Designing a minibinder against a protein-tyrosine-phosphatase

An exposed strand poses a double chemical problem: its backbone needs hydrogen-bond partners, while the greasy side chains around it need cover from water. The site on this target, a protein-tyrosine-phosphatase sequence from Sauria, has such a strand, flanked by loops of mixed polarity. All structures and outcomes here are computed rather than measured, and real binding may differ.

Target sequence: KSTGEKEENVKKNRYKDILPFDHSRVKLTLKTPPQDSDYINANFIKGVHGPKAYVATQGPLANTVIDFWRMIWEYNVAVSTYLKPKTGCFLIS

Starting binder: MRVFILIFEINGEPFEIIIARTNDSLEEVTKVVLDYFKAKIKKSKDLKDAEDYTLTIFEKEVR

Backbone model:
């Protein structure tokens, strides 16, 4: 049973059968009480020139938007200026 | 080096966001991302037959 299928993680997936691959899933390690789960529906993807060049993640849900920004901050993802931590809204500019 | 943000929408809803910081070209990034997306949806009973995919790509040069 994959990590995304565990009872505590079922509600964190936009589609029940679209789950992160366990071997490359992004693990959240920064503790932000009351948040202490390491789960987010997201994977690292190998680029042409190196590992972990890409992060693929589901569009955040209302109950996962904080976890999404945990990931952005923890892994220093260089897109924080385009994706404001507001209400899970993605502004395309 | 560039940052790419790729947003897949299915039926007008954000399905998946890919964020890449890389020296890979736009062509290379697009191929990697599309192959990944196709692998993800191929096994889904809900999404394997979805017809309305939209991919939006943003890129910006970074130092």
């Amino acid at each position: 049973k994959s990590t995304g299928e565990k009872e505590e993680n079922v509600k964190k997936n936009r589609y029940k059968d679209i789950l992160p691959f366990d071997h490359s899933r992004v693990k959240l390690t920064l503790k932000t009480p009351p948040q202490d789960s390491d789960y987010i529906n997201a994977n690292f993807i190998k680029g042409v020139h190196g590992p972990k060049a890409y992060v693929a993640t589901q569009g955040p849900l209302a109950n996962t938007v904080i976890d999404f920004w945990r990931m952005i901050w923890e892994y220093n993802v260089a897109v924080s200026t385009y994706l404001k931590p507001k209400t899970g809204c993605f502004l395309i500019s | 080096m560039r940052v790419f943000i790729l947003i897949f929408e299915i039926n007008g809803e954000p399905f998946e966001i890919i964020i890449a910081r890389t020296n890979d070209s736009l062509e290379e990034v697009t191929k990697v991302v599309l192959d990944y997306f196709k692998a993800k949806i191929k096994k889904s009973k809900d999404l394997k037959d979805a017809e309305d995919y939209t991919l939006t790509i943003f890129e910006k040069e970074v130092r």

The 63-residue binder lays its second strand along target residues Ala53 to Gly59, with its helix alongside. Each design modifies the current lead, initially this starting sequence, and changes always refer to binder residues.

The first design is Arg21Tyr/Asp24Asn/Glu28His. Strand residue Arg21 pairs with the backbone of target Ala53, loop residue Asp24 hydrogen-bonds to target Tyr54 and the Val48 and His49 backbone, and helix residue Glu28 touches target Val48. In this variant, predicted recognition of the target is poorer. Tyr21 keeps the pairing, but Asn24 loses its hydrogen bonds and His28 leaves Val48. A carboxylate may suit that target loop better than an amide.

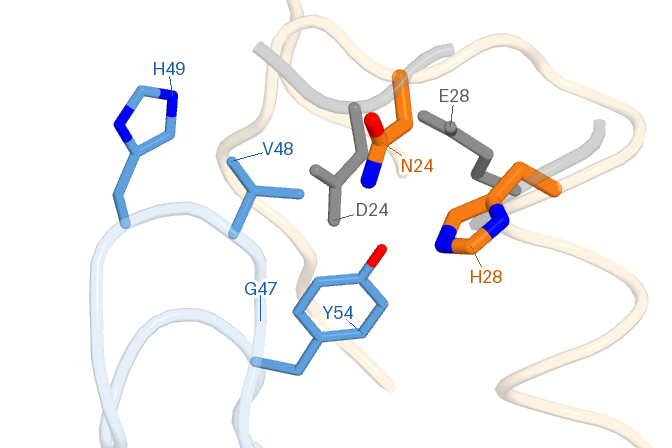
Asp24Asn/Glu28His near target Val48, His49 and Tyr54, with old side chains gray, new ones orange and target residues blue. Dashes in these pictures mark polar contacts in a single prediction; some don't hold up in repeat predictions, and the text doesn't count them.

Next comes Phe15Tyr/Ala20Leu/Leu47Phe. Strand residue Phe15 and loop residue Leu47 both rest against target Tyr15 and Ile18, while Ala20 faces target Tyr54. The predicted call is sharply reduced binding. The model finds no reliable placement, so contacts cannot explain the loss. All three side chains grow, which makes crowding plausible.

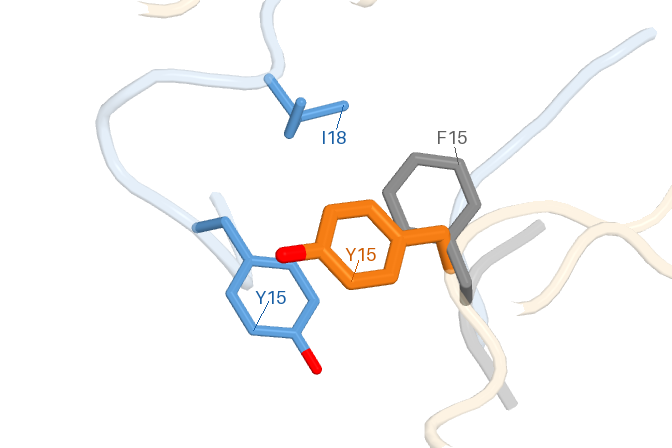
Phe15Tyr beside target Tyr15 and Ile18.

Ile7Leu/Phe15Gly/Tyr36Arg alters a first-strand contact with target Ile92, the ring against target Tyr15 and Ile18, and a helix tyrosine that covers target Phe21, Ile45 and Ala56 and hydrogen-bonds to Asn43. My expectation from the model is weaker binding. Leu7 has no stable partner, Gly15 retains only its backbone bond to target Gly59, and Arg36 keeps just Ile45 and Ala56. Lost aromatic cover is a likely cause.

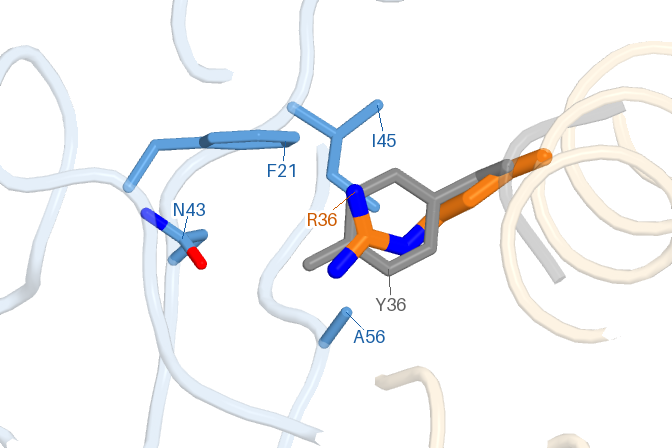
Tyr36Arg among target Phe21, Asn43, Ile45 and Ala56.

In Lys43Arg/Phe58Tyr/Lys60Arg, helix residue Lys43 starts without a regular partner, while third-strand Phe58 and Lys60 touch target Ile92 and Tyr82, respectively. The binder bearing these changes is predicted to stick better, and becomes the current lead. Tyr58 and Arg60 keep the same partners, and Arg43 reaches target Phe21. Arginine's flat end suits an aromatic neighbour, though the gain could come from any of the three.

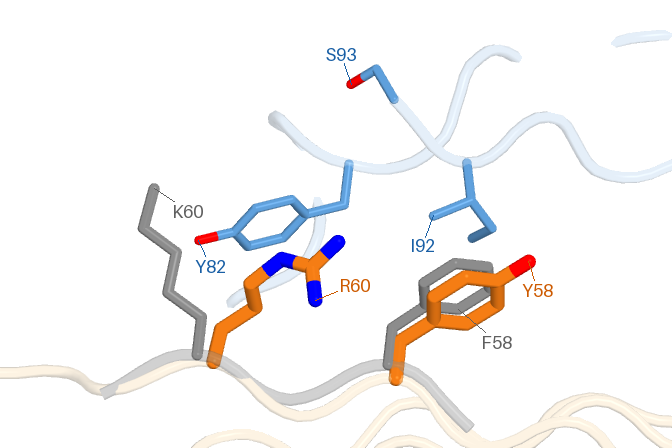
Lys60Arg and Phe58Tyr with target Tyr82, Ile92 and Ser93.

Glu16Gln/Asp24Ser/Val33Leu involves a strand residue on target Thr57, the aspartate at the target's Val48 loop, and a helix residue on target Tyr54. Owing to these changes, the modelled complex weakens greatly. Gln16 adds a bond to the Thr57 backbone and Leu33 stays on Tyr54, but Ser24 disengages, and nearby packing on Val48 and Tyr54 thins. Serine is probably too short, and lacks the charge, to hold that loop.

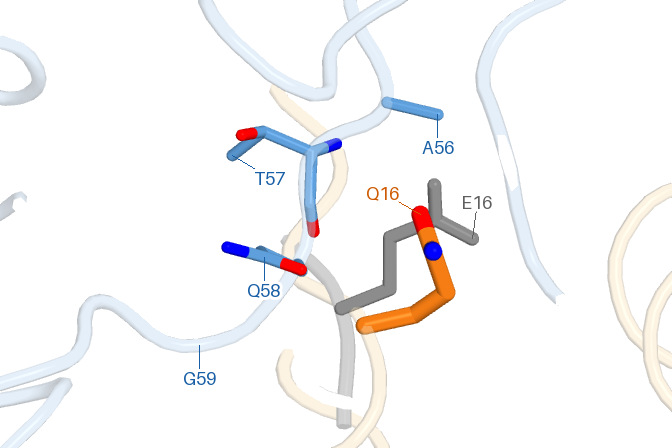
Glu16Gln along target Ala56 to Gly59.

Arg21Val/Leu47Tyr replaces the residue paired with target Ala53 and the leucine on target Tyr15 and Ile18. In this binder, the changes reduce predicted binding. Val21 loses the backbone pairing, and Tyr47 holds only Ile18. Leucine may fit between those target side chains better than a rigid ring, but the two changes cannot be separated.

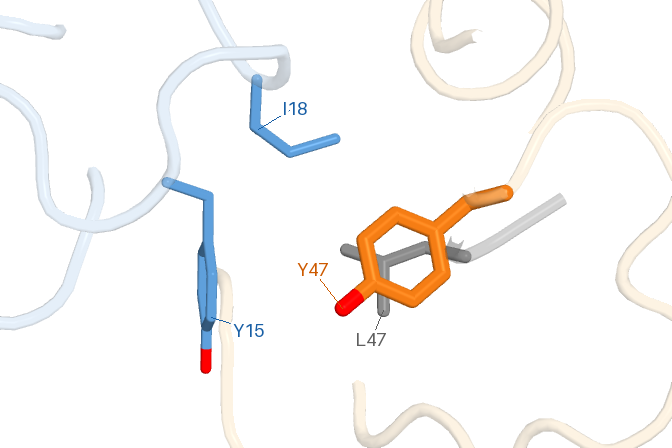
Leu47Tyr beside target Tyr15 and Ile18.

With Ile17Val/Glu28Asn, two side chains shorten. Ile17 pairs with target Thr57 and leans on Phe90, while Glu28 touches target Val48 and, in the current lead, hydrogen-bonds to His49. Recognition of the target is computed to be poorer. Val17 stays paired but meets target Cys89 instead of Phe90, and Asn28 only grazes Val48. Reduced reach at 17 or lost charge at 28 could be responsible.

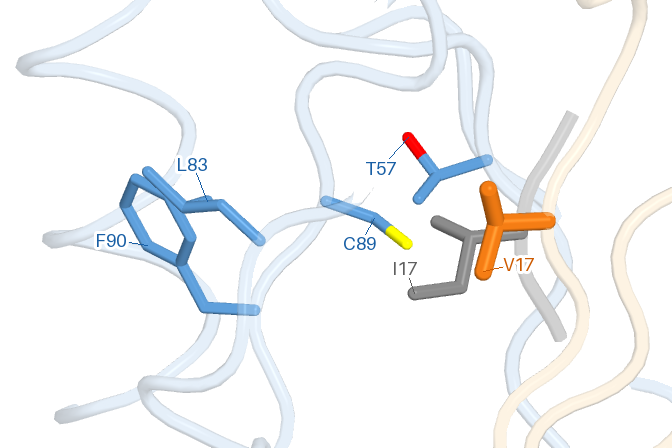
Ile17Val with target Thr57, Leu83, Cys89 and Phe90.

Now take Arg21Pro/Lys40Gln/Leu47Tyr. Arg21 pairs with target Ala53, helix residue Lys40 lies across target Ile18 and Phe21 and bonds to Asn43, and Leu47 spans target Tyr15 and Ile18. The prediction is reduced binding. Pro21, lacking an amide hydrogen, is unpaired, while Gln40 keeps only target Ile18 and Tyr47 only target Tyr15. Several small losses probably add up.

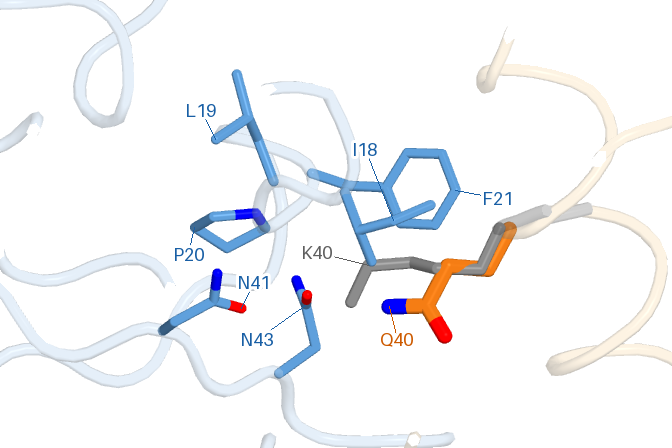
Lys40Gln near target Ile18, Phe21 and Asn43.

Glu16Lys/Glu28Lys/Tyr36Lys puts lysines at the contacts with target Thr57, the Val48 loop and the patch around Phe21 and Ile45. I expect from the model that binding weakens greatly. The binder shifts: Lys16 bonds to target Asn41, but Lys28 comes free, Lys36 holds only Ile45, and binder Asp24 lets go of Val48. A thin, charged chain seems a poor substitute for the tyrosine ring, and the charge reversals may contribute.

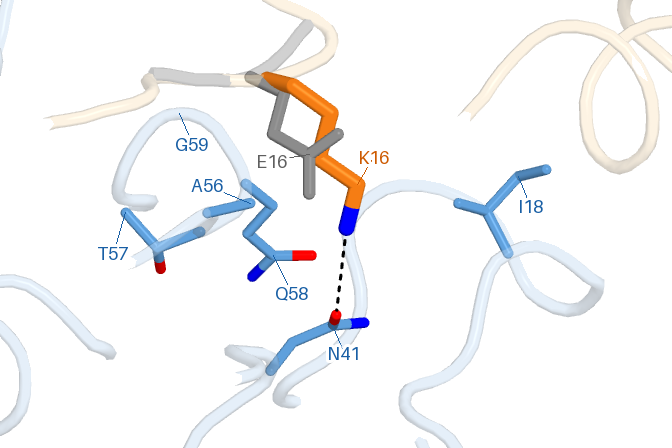
Glu16Lys with target Ile18, Asn41 and Thr57.

Glu16Leu/Asp24Glu/Lys40Glu revisits the contacts with target Thr57, the Val48 loop, and Ile18 and Phe21. This binder is predicted to stick about as well as the current lead, which stays. Glu24 reproduces the aspartate's hydrogen bonds, supporting the idea that the carboxylate matters. Leu16 and Glu40 make only glancing contact. Binder Glu13 gains a salt bridge to target Arg14, perhaps offsetting hydrogen bonds lost by binder Arg21 and Tyr36.

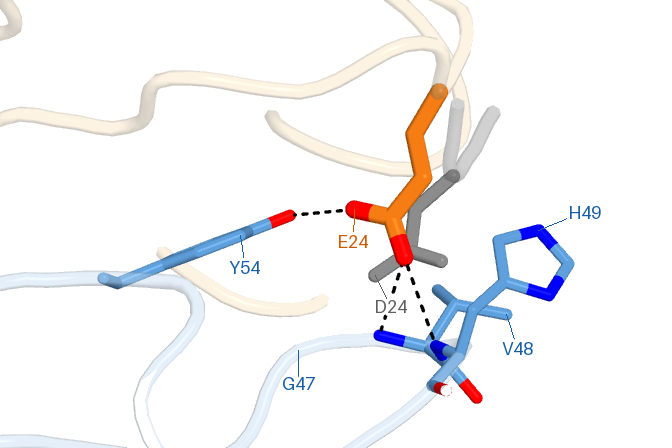
Asp24Glu with target Gly47, Val48, His49 and Tyr54.

In Asn23Arg/Arg43Gln, loop residue Asn23 has no lasting contact beforehand, and Arg43 rests on target Phe21. With these changes the modelled complex strengthens, and this design becomes the current lead. Arg23 lies against target His49, to which binder Asp24 gains a hydrogen bond. Gln43 touches target Ile18 and Phe21 and bonds to the Leu19 backbone, a natural job for an amide. A closer hold on either target loop could explain the gain.

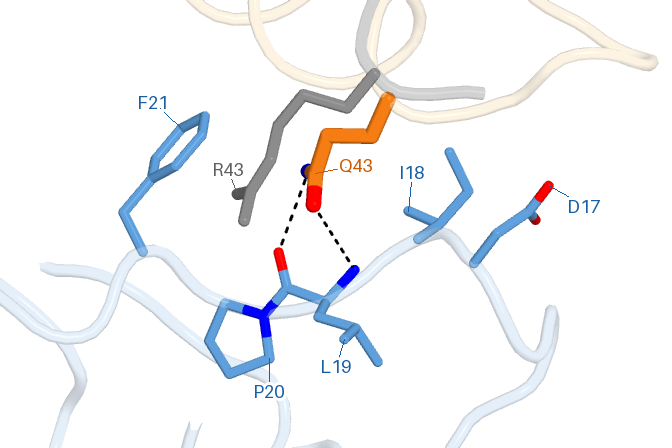
Arg43Gln beside target Ile18, Leu19 and Phe21.

Then comes Ile19Ser/Glu28Asp/Arg60Asn. Ile19 pairs with target Val55 and contacts Val77 and Ala78, Glu28 touches target Val48, and Arg60 now only brushes target Ser80 and Ser93. In this binder, predicted binding is essentially unaltered, and the changes are not kept. Ser19 stays paired and bonds to the Ala78 backbone, possibly making up for lost packing. Asp28 retains both charge and contact, and Asn60 remains peripheral.

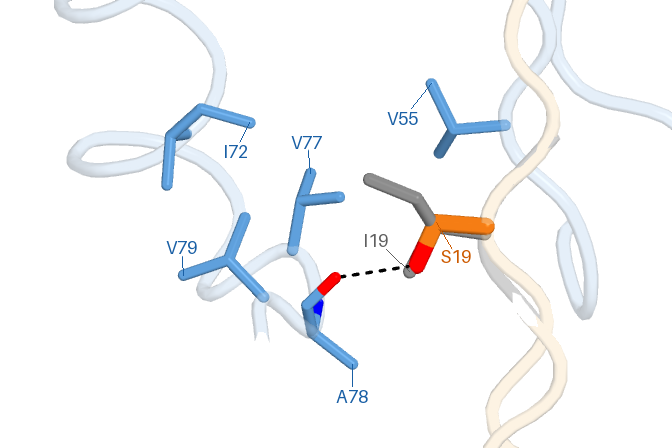
Ile19Ser among target Val55, Val77 and Ala78.

Gln43Arg/Glu61Pro swaps the glutamine at target Ile18, Leu19 and Phe21, along with a third-strand glutamate that has no steady partner. Predicted recognition is intact, and the current lead stands. Arg43 keeps only Phe21, while the Pro61 backbone bonds to target Tyr82. Either proline compensates, or the earlier gain owes more to binder Arg23 than to Gln43.

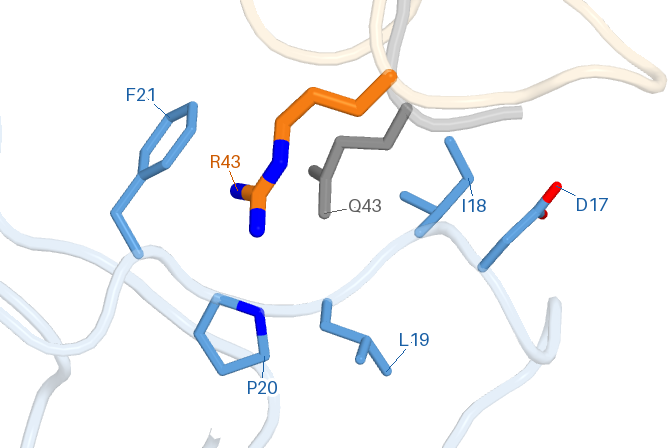
Gln43Arg along target Asp17 to Phe21.

Val33Tyr/Arg60Val changes the helix valine on target Tyr54 and the arginine skimming target Ser80 and Ser93. The computed verdict is much weaker binding. The binder moves, and although Val60 finds target Leu83, Tyr33 has no stable contact. Since position 60 has accepted asparagine, I suspect that the ring is too large for the space at 33.

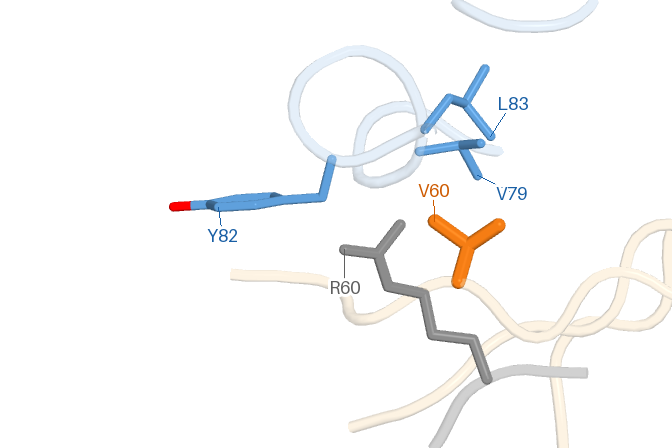
Arg60Val near target Val79, Tyr82 and Leu83, with the old binder laid onto the new pose.

In Ile18Leu/Arg23Tyr/Glu28Asp, the binder's Ile18 starts against target Tyr54 and Ala56, Arg23 against target His49, and Glu28 against target Val48. My reading of the prediction is that binding falls steeply. Leu18 and Asp28 keep their partners, but Tyr23 leaves His49 and binder Val33 loses Tyr54. Asp28 was tolerated earlier, so suspicion falls on the missing arginine or the altered branching at 18.

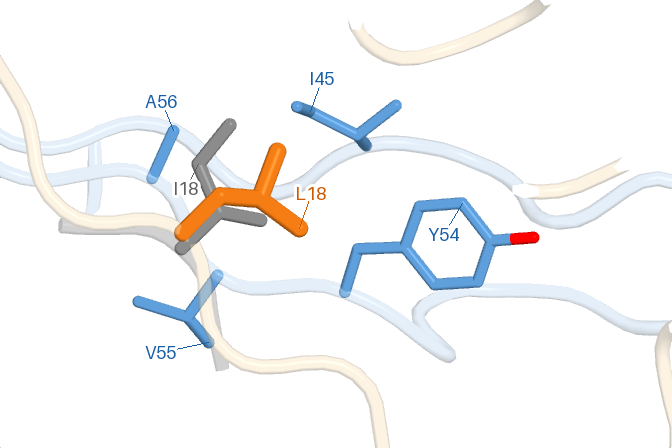
Ile18Leu with target Ile45, Tyr54, Val55 and Ala56.

Ala20Lys/Tyr36Leu/Ala39Ile replaces the alanine on target Tyr54, the tyrosine over target Phe21, Asn43, Ile45 and Ala56, and a helix alanine just reaching Phe21. The resulting binder is predicted to stick far worse than the current lead. There is no trustworthy arrangement to inspect. Crowding at either former alanine and loss of the ring are all plausible causes.

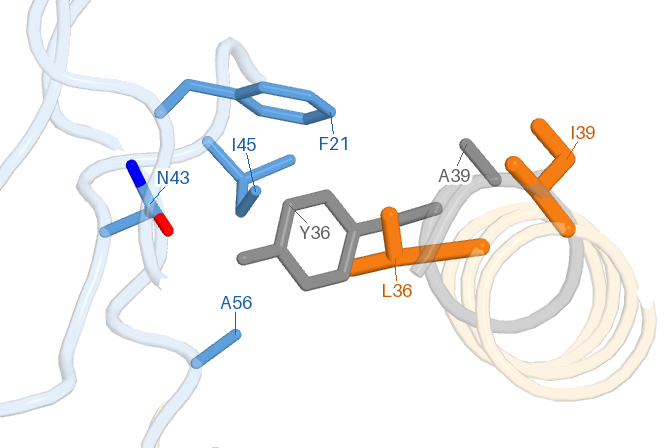
Tyr36Leu/Ala39Ile with target Phe21, Asn43, Ile45 and Ala56.

Glu16Leu/Lys38Arg alters the glutamate on target Thr57 and a helix lysine without a regular target contact. The modelled complex holds much as before, and the current lead is retained. Leu16 merely skims the target strand, Arg38 stays free, and the salt bridge from binder Glu13 to target Arg14 reappears. Glutamate at 16 looks dispensable.

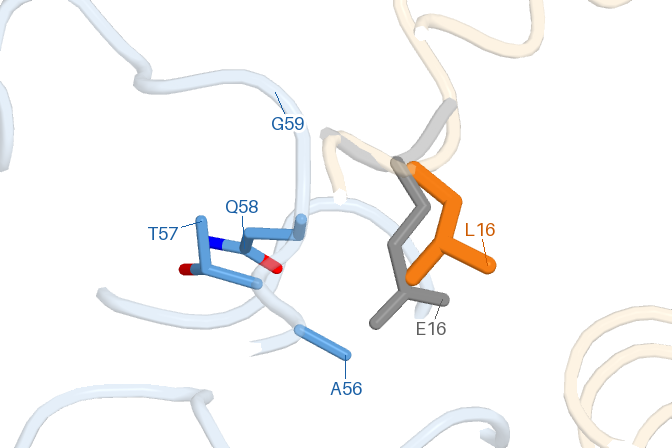
Glu16Leu along target Ala56 to Gly59.

Ile19Pro/Tyr36Arg changes the residue paired with target Val55 and the tyrosine bonded to target Asn43. In this binder, the changes drastically reduce predicted binding, and no dependable complex emerges. Proline cannot donate a backbone hydrogen bond and probably disrupts the pairing mid-strand, though Arg36 also appears in an earlier weakened design.

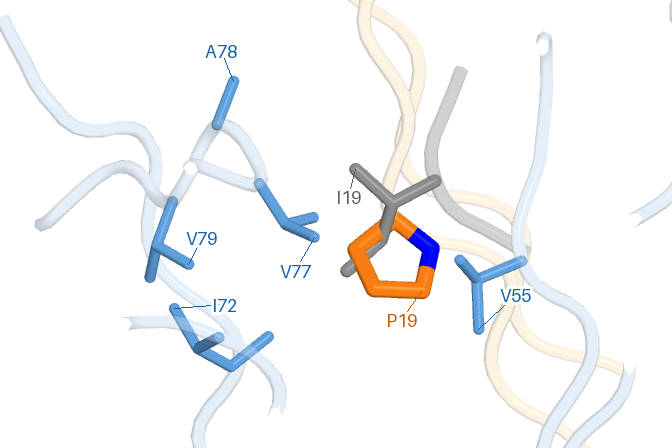
Ile19Pro near target Val55, Val77 and Ala78.

The best design overall is predicted to bind better than the start and carries Asn23Arg/Lys43Gln/Phe58Tyr/Lys60Arg.

Final binder: MRVFILIFEINGEPFEIIIARTRDSLEEVTKVVLDYFKAKIKQSKDLKDAEDYTLTIYEREVR

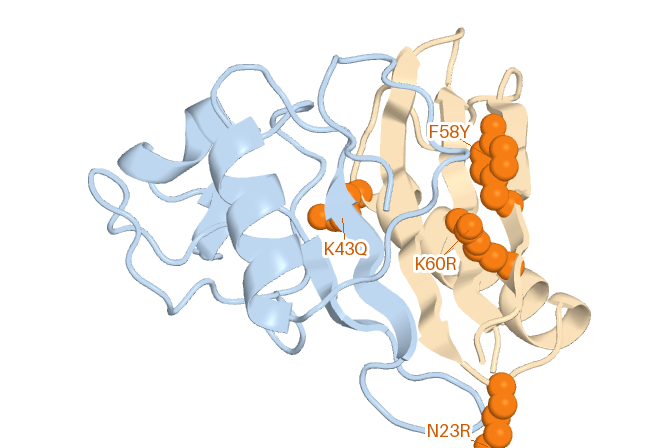
The whole final complex, with the target pale blue, the binder pale orange and side chains that differ from the start as orange spheres.

The predictions favor a binder strand whose backbone at 15, 17, 19 and 21 pairs with target Gly59, Thr57, Val55 and Ala53. Around it they favor compact hydrophobic residues at binder positions 18, 20, 29, 32 and 33 against target Tyr54, a tyrosine at 36 over target Ile45 and its neighbours, and binder Phe15 and Leu47 on target Tyr15 and Ile18. The target's Val48 and His49 loop appears to want a carboxylate at binder position 24, supported by arginine at 23 and an acid at 28. Either glutamine or arginine at binder position 43 suits target Phe21, while binder positions 16, 38, 40 and 60 allow some variety.

Because the changes come in groups, the warnings are inferences too. The predictions argue against proline in the pairing strand, larger side chains at 20 or 33, removing the rings at 15 or 36, adding one at 47, and giving up the negative charge at 24 or 28.